Q: The target is excisionase from Burkholderiales: MTNDQQYRWVKLSRHCEMTGDTPDAVHARRRKQQWTDGVQCKLGKDGNLYVNPEEWNKWVEGNQPETSHVRVA

The starting minibinder is: SELERALEAAIARNAEPENAERRRKIERLLRMYRRYHRAARKALKGAGPDERRQIRSMYRRFVRTLYRFLEAAQ

Co-folded model of the target and the binder:
Amino acid sequence: MTNDQQYRWVKLSRHCEMTGDTPDAVHARRRKQQWTDGVQCKLGKDGNLYVNPEEWNKWVEGNQPETSHVRVA
Amino acid sequence: SELERALEAAIARNAEPENAERRRKIERLLRMYRRYHRAARKALKGAGPDERRQIRSMYRRFVRTLYRFLEAAQ
Repeated sequence: MTNDQQYRWVKLSRHCEMTGDTPDAVHARRRKQQWTDGVQCKLGKDGNLYVNPEEWNKWVEGNQPETSHVRVA
Repeated sequence: SELERALEAAIARNAEPENAERRRKIERLLRMYRRYHRAARKALKGAGPDERRQIRSMYRRFVRTLYRFLEAAQ
């Protein structure tokens, strides 16, 4: 676990590159208070927005289109 | 990969018309996997050691998430 803190926060650009999320969508979620600074994202001292990959994965699980309500018979 | 094969096998197991909704959900998971996999490969090009470790960590965590989604779909 030595690198977990190092990867807890990734720049918005890296997040979008890996996930297909977009800066506009992230900013909209922040504006709508669906994402909370300090939880899913945070503004760094460098002026960059950072995203927590684990919180993204949780959010995708709960909000993924068409798979978020899978009821497998 | 192991996940990709598992997703493909799950799609095949659900080929019958009565499983169409379940099959389509798993097909979406396969598309998510392939997209993420391509993005990770592209990001690794030219990445330094610290960036590569970060990308691999993100990739492994995303793969674990997709396994959970697959379990929920079945």

A: Every structure and binding outcome here is computed, and none is measured.

Q: The first trial changes binder glutamine 54 to leucine in helix 3, where the glutamine rests against target Tyr7 and Val10. Does this impair binding?

A: No, it greatly improves predicted binding, and Leu54 is carried forward. The binder shifts, with leucine touching target Tyr7, Met18 and Pro53, while binder Tyr36 trades target Met18 for Trp56. A nonpolar side chain probably suits this hydrophobic patch better than an amide, which is costly to bury without hydrogen-bond partners.

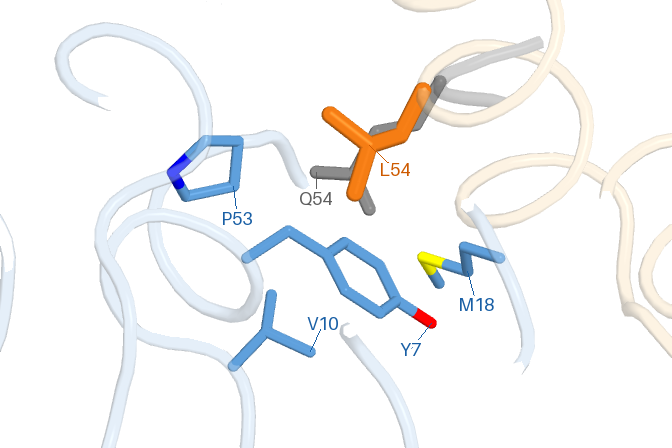
Binder glutamine 54 to leucine near target Tyr7, Val10, Met18 and Pro53, overlaid in the new pose, with the old side chain gray, the new orange and target residues blue. The close-ups each come from a single predicted structure, whose polar contacts are dashed; the text counts only contacts that most of the models share.

Q: Next, helix 2 takes arginine 28 to tyrosine and alanine 39 to leucine. The arginine has no consistent partner, and the alanine touches target Thr19. Does the pair tend to improve or spoil binding?

A: It is predicted to spoil it badly, and is dropped. The binder has no reliable placement, so contacts cannot explain why. Leucine may be too large beside target Thr19, but either substitution could be responsible.

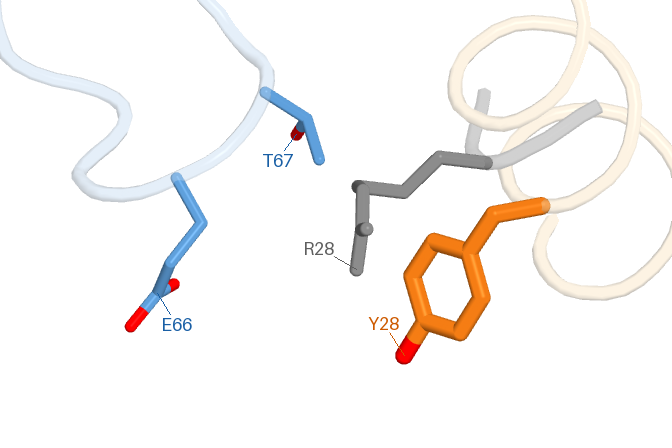
Binder arginine 28 to tyrosine, overlaid on the earlier pose near target Glu66 and Thr67.

Q: In helix 3, binder Ile55 touches target Met18, and binder Arg68 grazes target Glu61. Good or bad for binding: isoleucine 55 to proline with arginine 68 to lysine?

A: Very bad, by prediction, so neither is kept. No convincing complex emerges. Proline lacks the backbone hydrogen that a helix needs, making it the likelier culprit, though the trial does not separate the two.

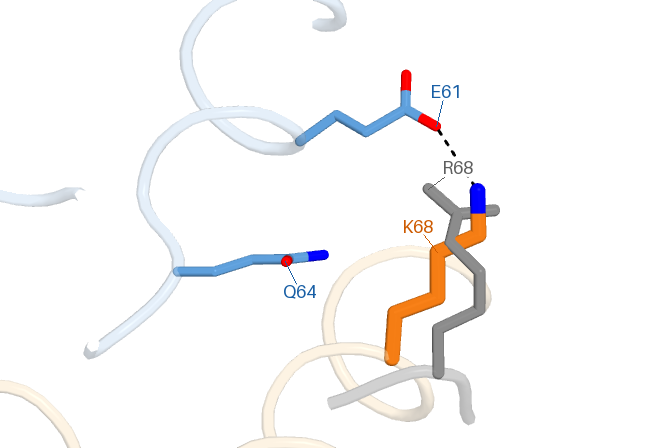
Binder arginine 68 to lysine near target Glu61 and Gln64.

Q: Another trial combines alanine 47 to phenylalanine, in a loop brushing target Arg14, with arginine 61 to asparagine in helix 3. That arginine forms salt bridges with target Glu54 and Glu61 and touches Asn57. Briefly, how does binding change?

A: Predicted binding erodes sharply, and the best design so far stands. The binding arrangement is too uncertain to read. Lost positive charge beside the target's glutamates and added bulk in the loop are both plausible causes.

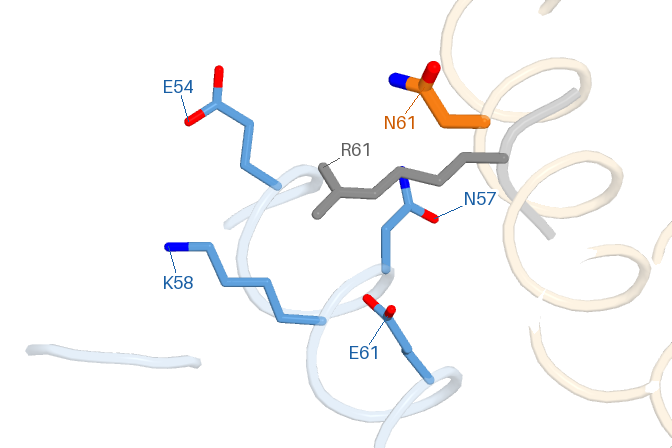
Binder arginine 61 to asparagine near target Glu54, Asn57, Lys58 and Glu61.

Q: Binder Glu51, in helix 3, forms a salt bridge with target Arg14 and touches Tyr7 and Met18. Binder Leu54 meets target Tyr7, Met18 and Pro53. Is glutamate 51 to arginine with leucine 54 to glutamine bad news?

A: Yes, very bad news for modelled binding, and both are discarded. The binder cannot be placed with confidence. Restoring glutamine undoes the earlier gain, and the new arginine may also repel target Arg14, though its share is unknown.

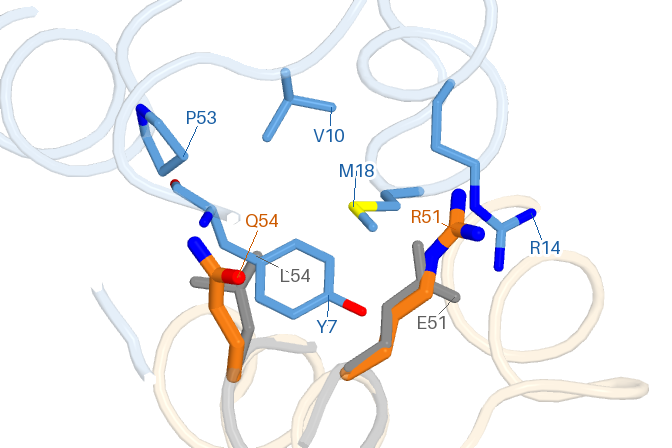
Binder glutamate 51 to arginine and leucine 54 to glutamine, overlaid on the earlier pose near target Tyr7, Arg14, Met18 and Pro53.

Q: Now take lysine 25 to tyrosine in helix 2 and alanine 72 to glutamine in helix 3. The lysine has no lasting contact, and the alanine only skims target Val70. Is this variant a weaker or stronger partner?

A: Stronger, the prediction suggests, and both join Leu54 in the best design so far. Each new side chain hydrogen-bonds to target Gln64, and the tyrosine also lies against target Pro65 and Glu66. Elsewhere, binder Arg28 reaches target Pro65, and a backbone hydrogen bond links binder Met58 to target Asn57. The pair probably secures this target loop from both helices.

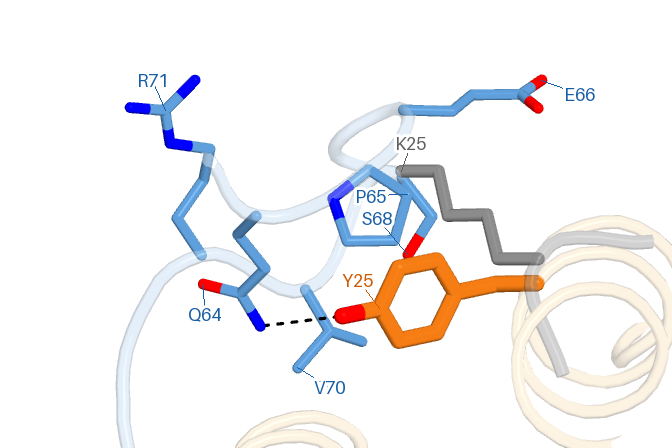
Binder lysine 25 to tyrosine near target Gln64, Pro65 and Glu66.

Q: Binder Arg61 still pairs with target Glu54 and Glu61, and binder Gln72 bonds to target Gln64. Does arginine 61 to glutamate with glutamine 72 to histidine impair binding?

A: Yes, predicted binding is severely impaired, and the pair is rejected. The glutamate still touches target Asn57, but both salt bridges vanish, and the histidine finds no stable partner. Charge repulsion and the lost hydrogen bond to target Gln64 could each contribute.

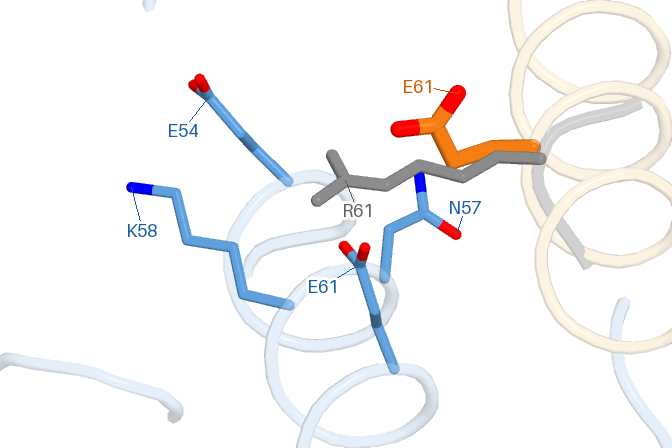
Binder arginine 61 to glutamate near target Glu54, Asn57 and Glu61.

Q: Binder Tyr36, in helix 2, touches target Thr19 and Trp56. Binder Phe69, in helix 3, touches target Gln64 and Pro65. Does tyrosine 36 to histidine with phenylalanine 69 to tryptophan tend to improve or spoil binding?

A: It is expected to improve it, and both are carried forward. Histidine keeps the same neighbours, while tryptophan spans target Val60, Glu61, Gln64 and Pro65. Binder Glu51 also gains a backbone hydrogen bond with target Tyr7. The broader tryptophan ring may explain the gain, but neither substitution is tested alone.

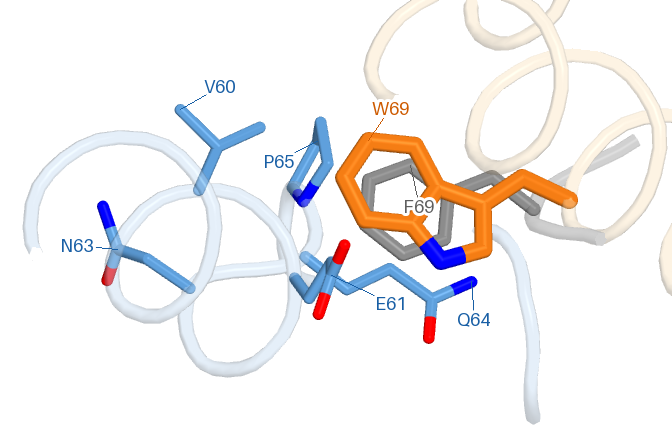
Binder phenylalanine 69 to tryptophan near target Val60, Glu61, Gln64 and Pro65.

Q: Binder Asp50, in helix 3, hydrogen-bonds to target Gln6 and leans on Gln6 and Tyr7. Good or bad for binding: aspartate 50 to valine?

A: Neither, as modelled, so aspartate stays. Valine touches both residues without the hydrogen bond, suggesting that this bond adds little.

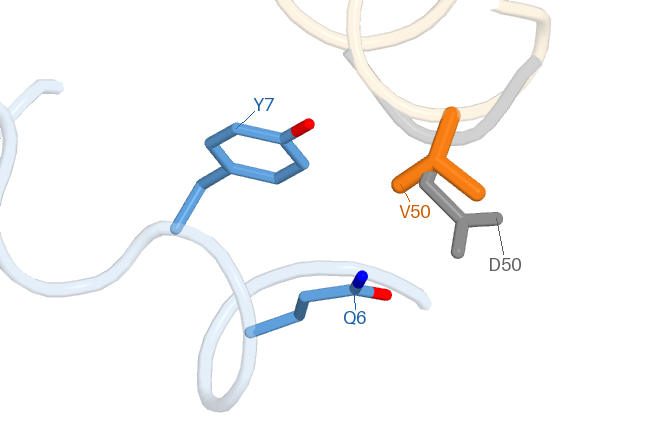
Binder aspartate 50 to valine near target Gln6 and Tyr7.

Q: The binder's loop residue Ala47 just reaches target Arg14, and its Ile55 sits against target Met18. What does alanine 47 to glutamate with isoleucine 55 to threonine do?

A: It leaves predicted binding about as is, and is not adopted. Glutamate gains a salt bridge with target Arg14, while threonine scarcely reaches target Met18 and binder Ala43 loses its contacts with both. Gains and losses may cancel.

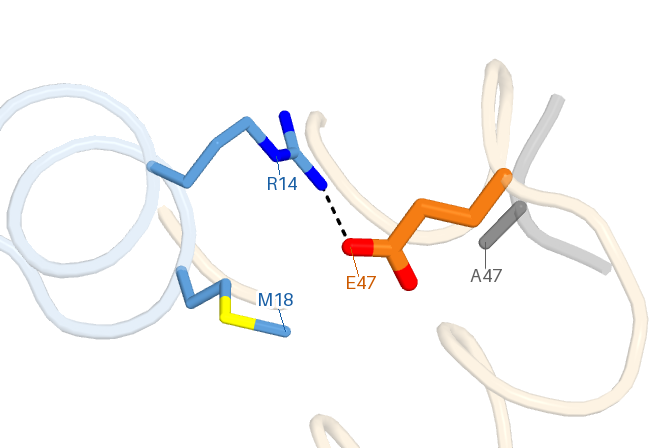
Binder alanine 47 to glutamate near target Arg14 and Met18.

Q: In helix 2, binder Glu21 has no regular partner, and binder Arg22 touches target Val72. Is glutamate 21 to lysine with arginine 22 to lysine bad news?

A: No, the prediction is neither good nor bad, and the best design so far is unchanged. Binder Lys21 grazes target Thr67 and Ser68, while binder Lys22 makes no persistent contact. This edge of the interface seems to matter little.

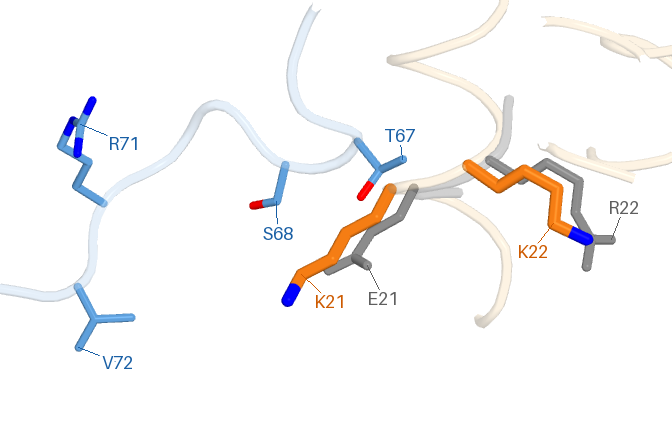
Binder glutamate 21 to lysine and arginine 22 to lysine near target Thr67, Ser68, Arg71 and Val72.

Q: Next comes arginine 22 to glutamine, again beside target Val72, with alanine 73 to tyrosine, at a helix 3 position without a settled contact. Weaker or stronger?

A: Apparently neither, by prediction, and neither is retained. The new side chains do not engage the target consistently, although binder Met32 now meets target Pro65. The contact with target Val72 again looks dispensable.

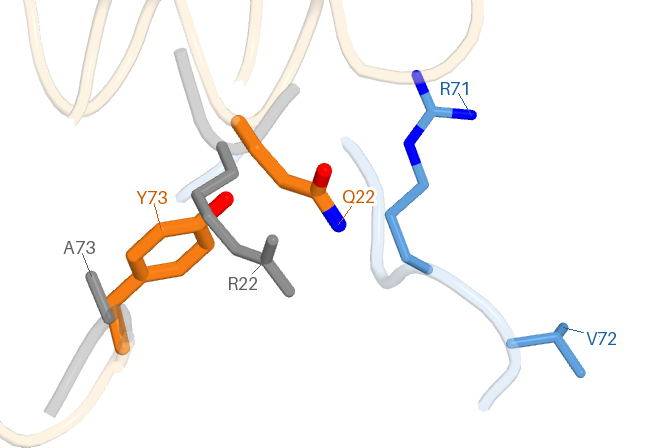
Binder arginine 22 to glutamine and alanine 73 to tyrosine, with target Arg71 and Val72.

Q: Binder Tyr25 hydrogen-bonds to target Gln64 and touches Pro65 and Ser68, while binder His36 meets target Thr19 and Trp56. Does tyrosine 25 to valine with histidine 36 to arginine impair binding?

A: Yes, computed binding is impaired, so both are set aside. Valine touches target Glu66 and Thr67 but cannot supply the hydrogen bond. Arginine keeps histidine's neighbours, yet binder Phe62 loses target Trp56, and binder Met58 loses its bond with target Asn57. Either substitution could be loosening the fit.

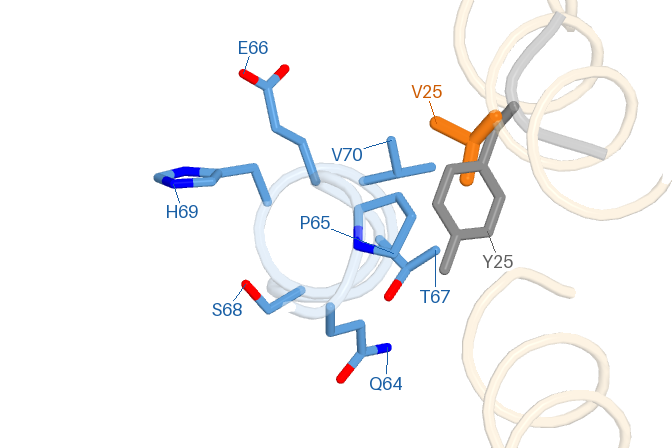
Binder tyrosine 25 to valine near target Gln64, Pro65, Glu66, Thr67 and Ser68.

Q: Binder Arg61 now touches target Asn57 and forms a salt bridge with target Glu61. Does arginine 61 to lysine tend to improve or spoil binding?

A: It seems to do neither in the prediction, and arginine remains. Lysine touches target Asn57 without the salt bridge. Positive charge near this acidic patch may matter more than a particular bridge, which would fit the poor asparagine and glutamate variants, though each carries a second substitution.

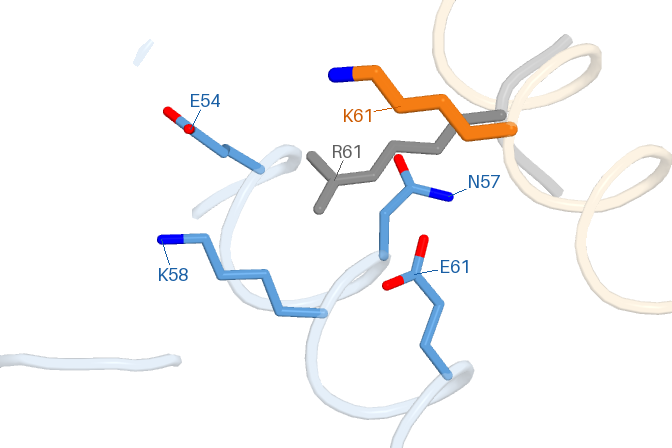
Binder arginine 61 to lysine near target Glu54, Asn57 and Glu61.

Q: Binder His36 lies against target Thr19 and Trp56, and binder Asp50 against target Gln6 and Tyr7. Good or bad: histidine 36 to arginine with aspartate 50 to glutamate?

A: Bad for predicted binding, so the pair is dropped. Both new residues keep those partners, but binder Met58 again loses its bond with target Asn57, and binder Phe62 its contact with target Trp56. The repeated pattern suggests that the long, charged arginine disturbs nearby packing, although it is never tried alone.

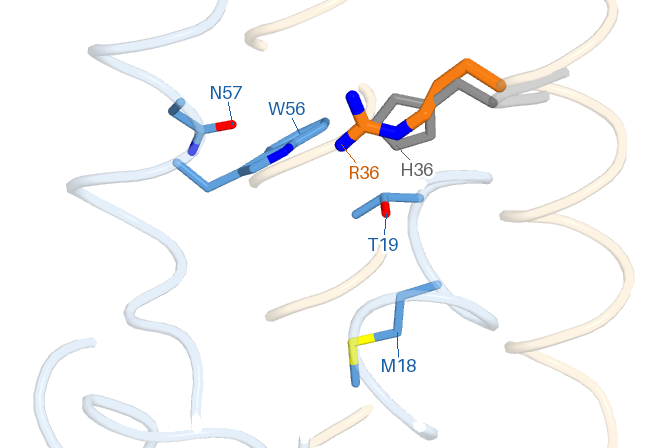
Binder histidine 36 to arginine near target Met18, Thr19, Trp56 and Asn57.

Q: In helix 2, binder Arg22 touches target Val72, and binder Arg28 touches target Pro65. How does arginine 22 to tryptophan with arginine 28 to valine change binding?

A: Expected binding stays much the same, and the pair is not taken up. Tryptophan rests on target Arg71, and valine keeps target Pro65. Binder Asn14, Glu18 and Asn19 add contacts around target Arg71 and Val72, with no evident benefit.

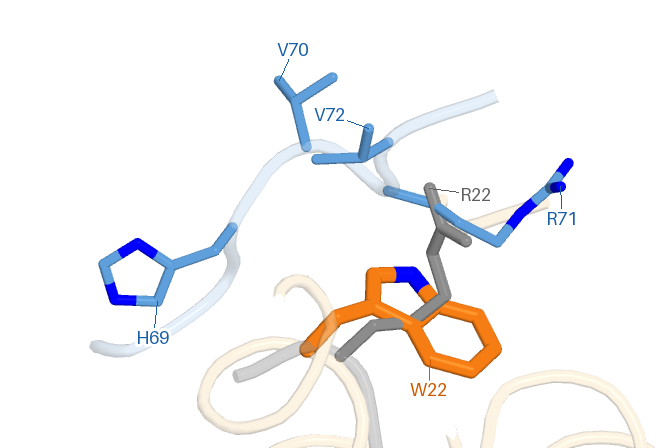
Binder arginine 22 to tryptophan near target His69, Val70, Arg71 and Val72.

Q: Which design is best overall?

A: The one carrying Tyr25, His36, Leu54, Trp69 and Gln72, predicted to bind far better than the start: SELERALEAAIARNAEPENAERRRYIERLLRMYRRHHRAARKALKGAGPDERRLIRSMYRRFVRTLYRWLEQAQ

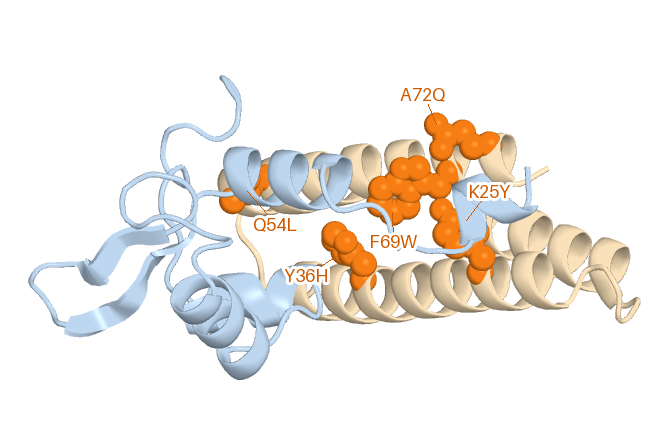
The whole final complex, with the target pale blue, the binder pale orange and side chains that differ from the start as orange spheres.

Q: What does this target want from a binder?

A: Most clearly, the predictions favor a hydrophobic leucine at binder position 54, against target Tyr7, Met18 and Pro53. From paired substitutions, they also favor hydrogen-bonding Tyr25 and Gln72 facing target Gln64, a broad aromatic Trp69 across target Val60 to Pro65, and a compact His36 beside target Thr19 and Trp56. Charges appear best matched with glutamate at binder position 51, near target Arg14, and arginine or lysine at 61, near the target's glutamates.

Binder positions 21, 22 and 73 tolerate the substitutions tried, as does position 50 with valine. With the caution that each comes from a paired trial, the predictions argue against proline at 55, reversed charge at 51 or 61, arginine at 36, and possibly added bulk at 39.